# Antibody Fv variants against a HIT zinc finger from Acidilobales

The target sequence: MSGTCEICHVREARYVCRLCGRRVCEEHFDKEKGLCVICSSSLCELCGVRLAVTYCPVCGRLVCYEDSVQVDNVRRVCRECYAKGLTKPSPENKDAYLSGAVRLAKRLIRVSSTKG

The starting Fv, with VH and VL each numbered sequentially: VH: QVQLVQSGAEVKKPGASVKVSCKASGYTFLSSDLHWVRQAPGQGLEWMGTIIPLFDVANYAQKFQGRVSMTRDTSTSTVYMELSSLRYEDTAVYYCAREGYLEGGSPGRGRGWALAYWGQGTLVTVSS VL: QSVLTQPASVSGSPGQSITISCTGTSSDVGGIDSVSWYQQHPGKAPKLMIYEDSNRASGVSSRFSGSKSGNTASLTISGLQAEDEADYYCFSRDDYNRRVFGGGTKLTVL

Here is the predicted structure of the unmutated complex.
Amino acid sequence: MSGTCEICHVREARYVCRLCGRRVCEEHFDKEKGLCVICSSSLCELCGVRLAVTYCPVCGRLVCYEDSVQVDNVRRVCRECYAKGLTKPSPENKDAYLSGAVRLAKRLIRVSSTKG
Amino acid sequence: QVQLVQSGAEVKKPGASVKVSCKASGYTFLSSDLHWVRQAPGQGLEWMGTIIPLFDVANYAQKFQGRVSMTRDTSTSTVYMELSSLRYEDTAVYYCAREGYLEGGSPGRGRGWALAYWGQGTLVTVSS
Amino acid sequence: QSVLTQPASVSGSPGQSITISCTGTSSDVGGIDSVSWYQQHPGKAPKLMIYEDSNRASGVSSRFSGSKSGNTASLTISGLQAEDEADYYCFSRDDYNRRVFGGGTKLTVL
Repeated sequence: MSGTCEICHVREARYVCRLCGRRVCEEHFDKEKGLCVICSSSLCELCGVRLAVTYCPVCGRLVCYEDSVQVDNVRRVCRECYAKGLTKPSPENKDAYLSGAVRLAKRLIRVSSTKG
Repeated sequence: QVQLVQSGAEVKKPGASVKVSCKASGYTFLSSDLHWVRQAPGQGLEWMGTIIPLFDVANYAQKFQGRVSMTRDTSTSTVYMELSSLRYEDTAVYYCAREGYLEGGSPGRGRGWALAYWGQGTLVTVSS
Repeated sequence: QSVLTQPASVSGSPGQSITISCTGTSSDVGGIDSVSWYQQHPGKAPKLMIYEDSNRASGVSSRFSGSKSGNTASLTISGLQAEDEADYYCFSRDDYNRRVFGGGTKLTVL
């Protein structure tokens, strides 16, 4: 494998992510999952297989389309929260909601800056 | 050969702060979240919070909100937990723990809250 | 404060089976999800025994089993041995993804 890591652009690429195909160095590869650190940290927290596309505003978990339900024009909740009838953020859970939003935003920034 | 090695025991006065370190090795530091759990003498385990090293994001238990700060240093593969405004009841052993690679587990469902790897613990004593 | 309720202590004789319960009892918790169980001997860090309700961690004896029904998780230890004498903690998340330990159960082997 040749070339530089597609995440840091400094170290030699030594691994290939099985989900996105990025060639990455050892410091940016999760050997336990066979994924680059971006994909590994962006998996749906319900299935663990598909990449998250949003976060649940109730529980803050990152979720894929298949494991989420649209509840208004802008929000999807995870199917576990939906099944419990929980469809809106609550004041008691603000930190989980904000944490999910921050994690998703940081993933999008890293993906954007590593365009390959 | 995942290892979590914590800083040594500390004695602090009420009102002071303590910063405990946890150096990770044997795995890709950015790939896993780390947790802090404490245990007062003769008491049970108490979850304090989680740090996500890749994103430099922490989530704290409500009880510690405003008194705890969790940070990391990627160059040394180390996470830190700082607890301020110490009280006598903060006397405890403080553990760092990593979420595990859980071979044989169901993919995806209910993932991720198992703490498979633990540091040796750091005793913090708050005494006048 | 724990929002997961465990009995303070349980006891059994060598060779018997015992069960430790873990019940979500707070309205703020709403329920329990993805339960893990930890064994702790005096002076040592906790050791993961069960994760995701019923899966044994690597190297854990088949004498340990976990289950969950409704709002109660259970750890069952069959063929009780002296080495099983320890403290046991459940760990779960609530409906709002907050993490919580149970209060702990001291197992005494008579």

All structures and binding effects described here are computational predictions, not experimental measurements.

## 1. VH G100Q, VH P107G and VL D33S

What do these three substitutions together do to binding? They are predicted to impair it severely compared with the starting Fv, our first working design.

In CDR-H3, VH Gly100 has no steady target contact and VH Pro107 only grazes target Cys47. In CDR-L1, VL Asp33 lies near the similarly charged target Glu80. The variant has no reliable pose, so its new contacts are unknown. Exchanging glycine and proline residues can reshape a loop, but no single substitution can be blamed here.

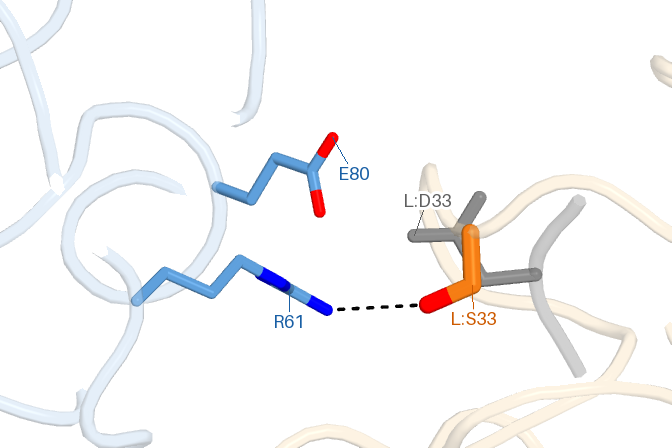
VL D33S near target Arg61 and Glu80, with the old side chain gray, the new one orange and target residues blue. Throughout, dashed lines are the polar contacts of just the one model drawn; the description keeps to bonds found in a majority of the models.

## 2. VL D33S

Is the variant with only VL D33S worse at binding than the working design? Yes, it is predicted to be far worse.

Serine should relieve the repulsion between VL Asp33 and target Glu80, yet the model finds no dependable binding arrangement. Target Arg61 is also nearby, close to the positive VL Arg93, so the aspartate may be helping to balance those charges. VL Asp33 stays.

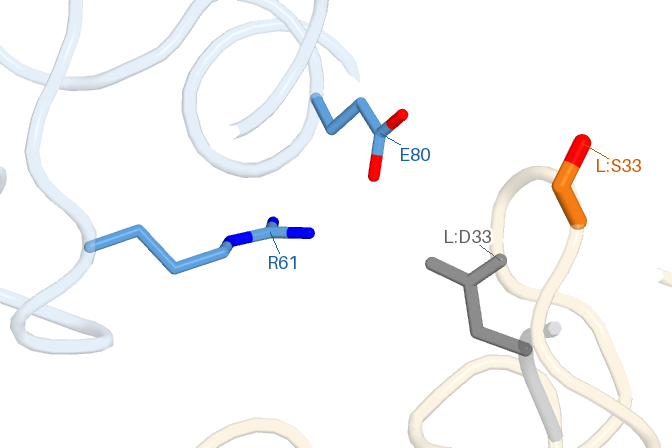
VL D33S near target Arg61 and Glu80, with the variant laid onto the earlier design's pose.

## 3. VH Y101H

Does VH Y101H leave affinity intact? Yes, predicted affinity is about the same.

VH Tyr101, in CDR-H3, rests against target Glu32. The smaller histidine only brushes target Glu32 and Lys33, while VH Leu54 picks up a contact with target Ile38. The tyrosine's packing appears dispensable, but with nothing gained overall, the working design is unchanged.

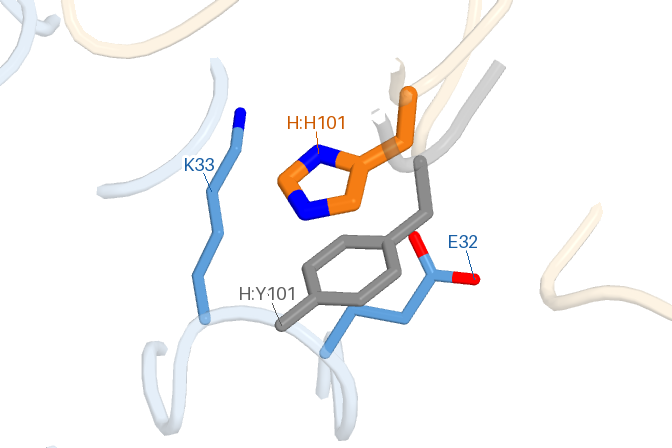
VH Y101H beside target Glu32 and Lys33.

## 4. VH L30I

How does the VH L30I variant bind compared with the working design? It is predicted to bind more weakly.

VH Leu30, in CDR-H1, lightly touches target Glu27, His28 and Val37. With isoleucine, no trustworthy pose emerges. Isoleucine branches closer to the backbone and might fit the loop less well, though such faint contacts do not explain the loss. Leucine is kept.

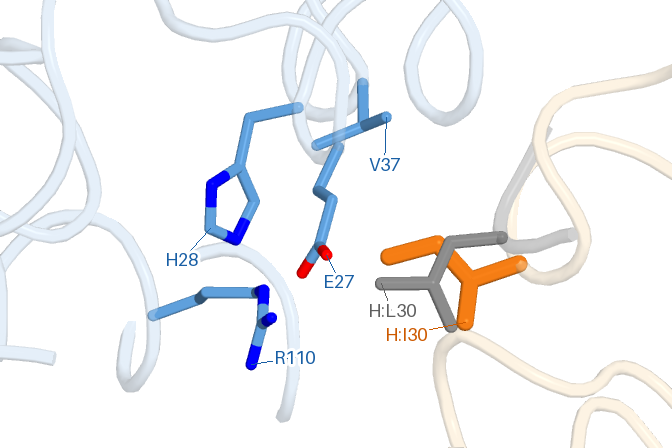
VH L30I near target Glu27, His28, Val37 and Arg110.

## 5. VH Y101V

If we make VH Y101V, do we lose affinity? No, the prediction is that affinity is roughly kept.

Valine gives up the tyrosine's packing against target Glu32 and makes no lasting target contact of its own. Together with the histidine result, this suggests that the ring contributes little. The working design retains tyrosine.

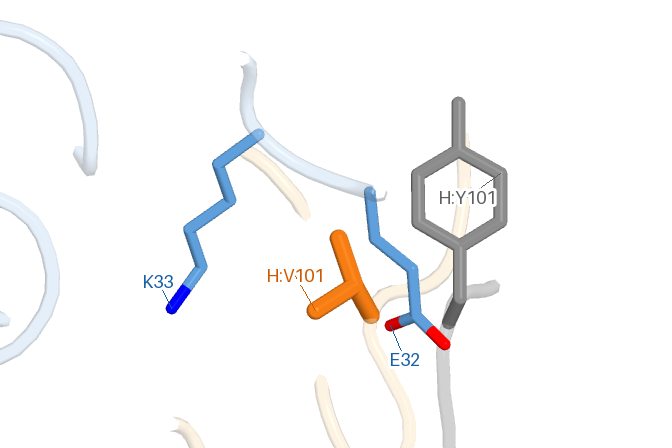
VH Y101V beside target Glu32 and Lys33.

## 6. VH L54V

What does VH L54V do to binding? It improves predicted binding.

VH Leu54, in CDR-H2, lies against target Val37 and Arg110. Valine keeps only the hydrophobic contact with Val37. Elsewhere, VH Leu30 now packs against that same target valine, and VL Arg98 forms a salt bridge with target Glu92, although VL Asp28 also comes near that negative charge. The shorter side chain may let the Fv settle into a better overall fit. This variant becomes the working design.

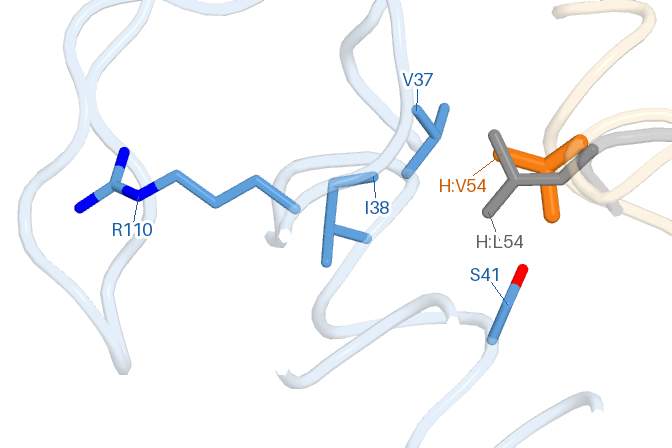
VH L54V among target Val37, Ile38, Ser41 and Arg110.

## 7. VH F55M, VH R111F and VL Y96K

Is the variant carrying these three substitutions worse at binding than the working design? Yes, by a wide margin in the prediction.

VH Phe55, in CDR-H2, nestles against target Ser41, Arg103, Lys106 and Val111, with a backbone hydrogen bond to Lys106. VH Arg111, in CDR-H3, skims target Glu45 and Cys47, and VL Tyr96, in CDR-L3, packs against target Val58 and Asn93. The variant cannot be placed with confidence. Losing two aromatic packing surfaces is a plausible cause, but the individual effects are not separated. None of the three is kept.

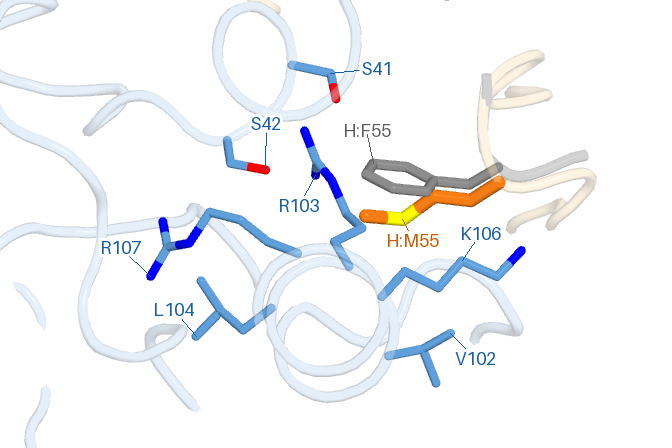
VH F55M among target Ser41, Ser42, Val102, Arg103, Leu104, Lys106 and Arg107.

## 8. VL D33S

With VH Val54 in place, does VL D33S leave affinity intact? No, predicted affinity drops sharply.

In this working design, VL Asp33 forms a salt bridge with target Arg61 while still lying near target Glu80. Serine cannot supply that charge pairing, and again no convincing pose is found. The result fits the idea that the aspartate is useful while VL Arg93 sits close to target Arg61, and it is retained.

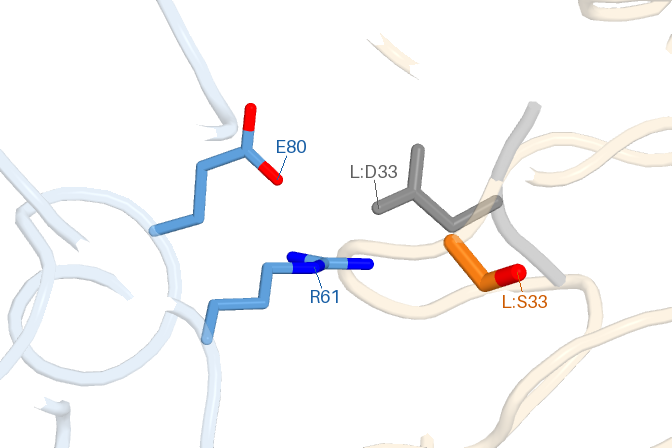
VL D33S near target Arg61 and Glu80.

## 9. VL R93Y

How does the VL R93Y variant bind compared with the working design? It is expected to bind much more weakly.

Tyrosine at this CDR-L3 position removes the positive charge facing target Arg61, but the variant has no well-defined pose. The lost repulsion cannot account for that. Possibly VL Arg93 offsets VL Asp33, which is left near target Glu80 with one less positive neighbor. The working design keeps arginine.

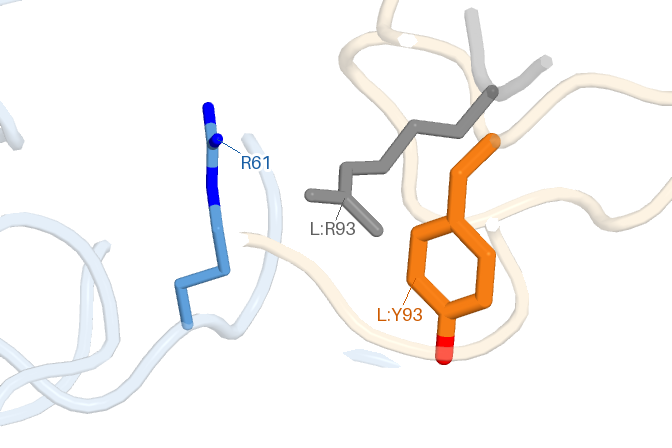
VL R93Y beside target Arg61.

## 10. VH Y101R

If we make VH Y101R, do we lose affinity? No, computed affinity stays about level.

VH Tyr101 here packs against target Glu32 and Lys33. Arginine forms salt bridges with target Asp30 and Glu32, but it also approaches the positive Lys33, and VH Thr28 loses its packing against target Phe29. These effects may cancel, or the position may simply matter little, as histidine and valine suggest. Tyrosine remains.

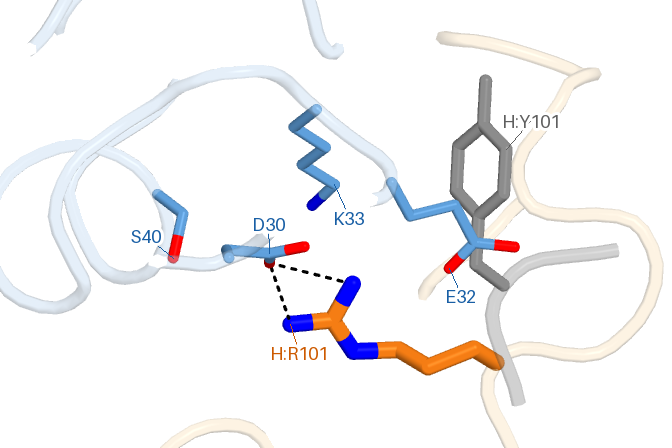
VH Y101R near target Asp30, Glu32, Lys33 and Ser40.

## 11. VH D33A

What does VH D33A do to binding? The model predicts an improvement.

Neither aspartate nor alanine at this CDR-H1 position contacts the target steadily. The one gain is elsewhere, where VH Val57 packs against target Arg103. Removing a charge may help the neighboring loops settle, but direct contacts do not explain the result. Alanine joins VH Val54 in the working design.

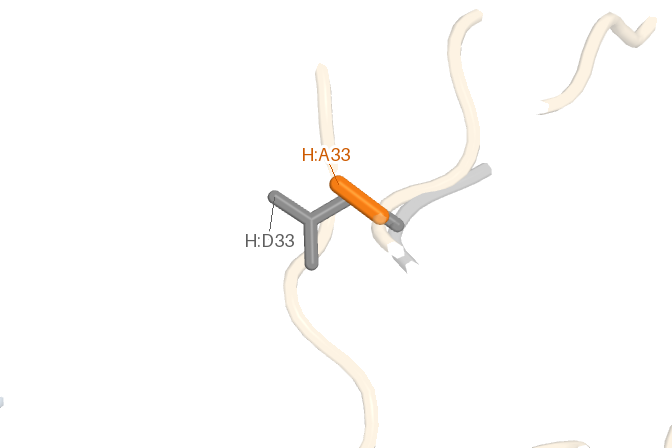
VH D33A, with no target residue close enough to be drawn.

## 12. VH G105S, VL D33S and VL R93Y

Is the variant combining these substitutions worse at binding than the working design? No, it is predicted to be better.

VL Ser33 hydrogen-bonds to target Glu80, which the aspartate would repel. VL Tyr93 packs against target Arg61, replacing another pairing of like charges. VH position 105, in CDR-H3, has no steady target contact as either glycine or serine.

Farther away, VH Ser31 gains a backbone hydrogen bond to target Ser40, VH Asn59 packs against target Ala96, and VH Gln62 meets target Glu92. VL Asp95 loses its salt bridge with target Lys84, and VL Tyr96 leaves target Asn93.

Each VL substitution was strongly unfavorable alone. One reading is that VL Asp33 and VL Arg93 balance each other and are best replaced together. However, VH G105S arrives with them and VH Ala33 is now present, so the pair's contribution is not isolated. All three substitutions enter the working design.

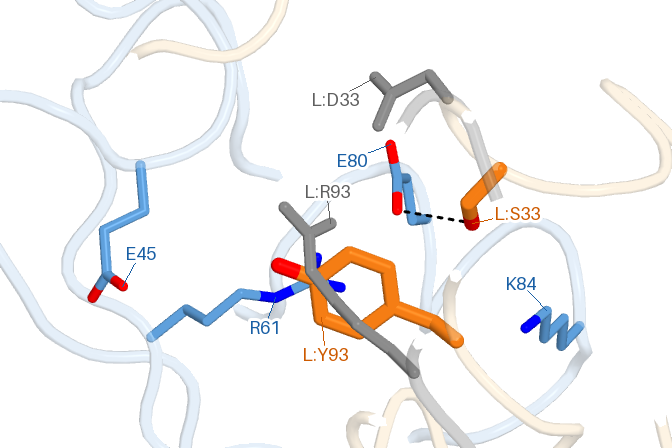
VL R93Y and VL D33S near target Glu45, Arg61, Glu80 and Lys84.

## 13. VH V54L

Does returning to leucine with VH V54L leave affinity intact? No, modelled affinity falls.

VH Val54 packs only against target Val37, whereas leucine also reaches target Ile38 and Ser41. VL Asn97 gains a contact with target Glu80 as well. The extra contact brings no benefit, perhaps because the longer side chain disturbs how the Fv sits. Valine is now favored over leucine in two backgrounds, and it stays.

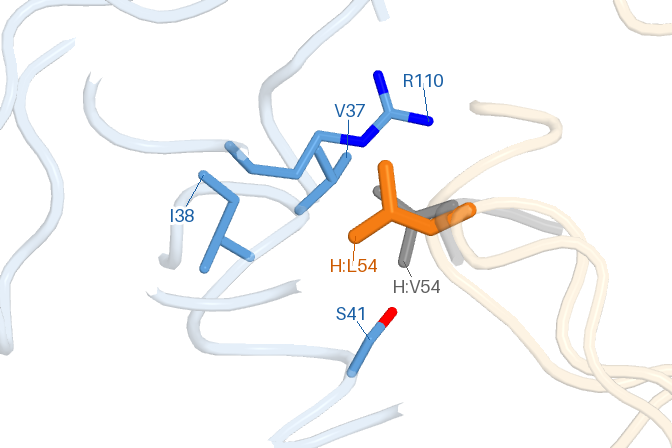
VH V54L among target Val37, Ile38, Ser41 and Arg110.

## 14. VH S31T, VH V57Q and VH G110R

How does the variant with these three substitutions bind compared with the working design? It is predicted to bind far more weakly.

VH Ser31, in CDR-H1, touches target Asp30 and makes a backbone hydrogen bond to target Ser40. VH Val57, in CDR-H2, packs against target Ser99 and Arg103. VH Gly110, in CDR-H3, just reaches target Leu46, Cys47 and Gly48. Every replacement is larger, so crowding could explain why no reliable pose is found, though its source is unknown. The substitutions are not adopted.

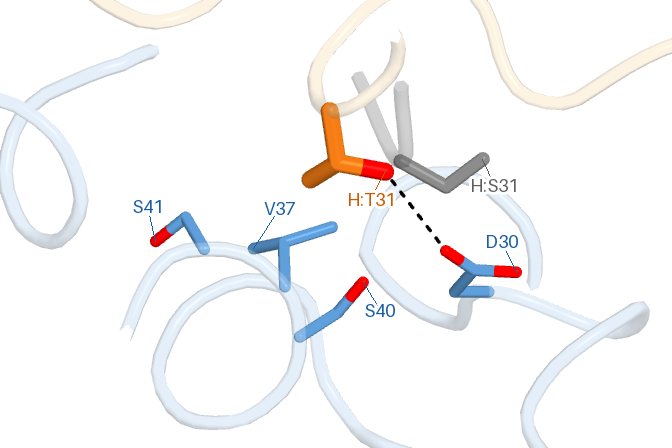
VH S31T near target Asp30, Val37, Ser40 and Ser41.

## Which design is best overall?

Variant 12 is best, carrying VH D33A, L54V and G105S with VL D33S and R93Y. It is predicted to bind far better than the starting Fv, with moderate confidence in the modelled interface.

Its sequence: VH: QVQLVQSGAEVKKPGASVKVSCKASGYTFLSSALHWVRQAPGQGLEWMGTIIPVFDVANYAQKFQGRVSMTRDTSTSTVYMELSSLRYEDTAVYYCAREGYLEGSSPGRGRGWALAYWGQGTLVTVSS VL: QSVLTQPASVSGSPGQSITISCTGTSSDVGGISSVSWYQQHPGKAPKLMIYEDSNRASGVSSRFSGSKSGNTASLTISGLQAEDEADYYCFSYDDYNRRVFGGGTKLTVL

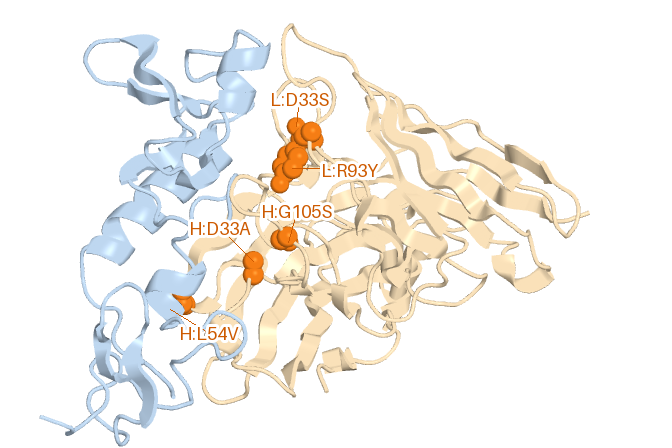
The final complex, with the target pale blue, the binder pale orange and side chains that differ from the start as orange spheres.

## What does this target want from a binder?

The predictions favor compact hydrophobic packing at target Val37, with valine at VH 54 and leucine at VH 30. VH Ile52, Phe55 and Val57 cover target Arg103, and the ring of Phe55 also meets target Ser41 and Lys106. Salt bridges join VH Arg98 to target Glu32, VL Arg98 to target Glu92 and VL Arg99 to target Glu45, although these arginines are not tested by substitution.

Around target Arg61 and Glu80, the best model has a neutral pair, with an aromatic side chain at VL 93 and a small hydrogen-bond donor at VL 33, accompanied by VH Ser105. Alanine is preferred to aspartate at VH 33, while VH 101 tolerates quite different side chains.

The predictions argue against changing only one of VL Asp33 and Arg93, using isoleucine at VH 30 or leucine at VH 54, and enlarging VH 31, 57 and 110 together. They also disfavor replacing VH Phe55, VH Arg111 and VL Tyr96 at once with methionine, phenylalanine and lysine.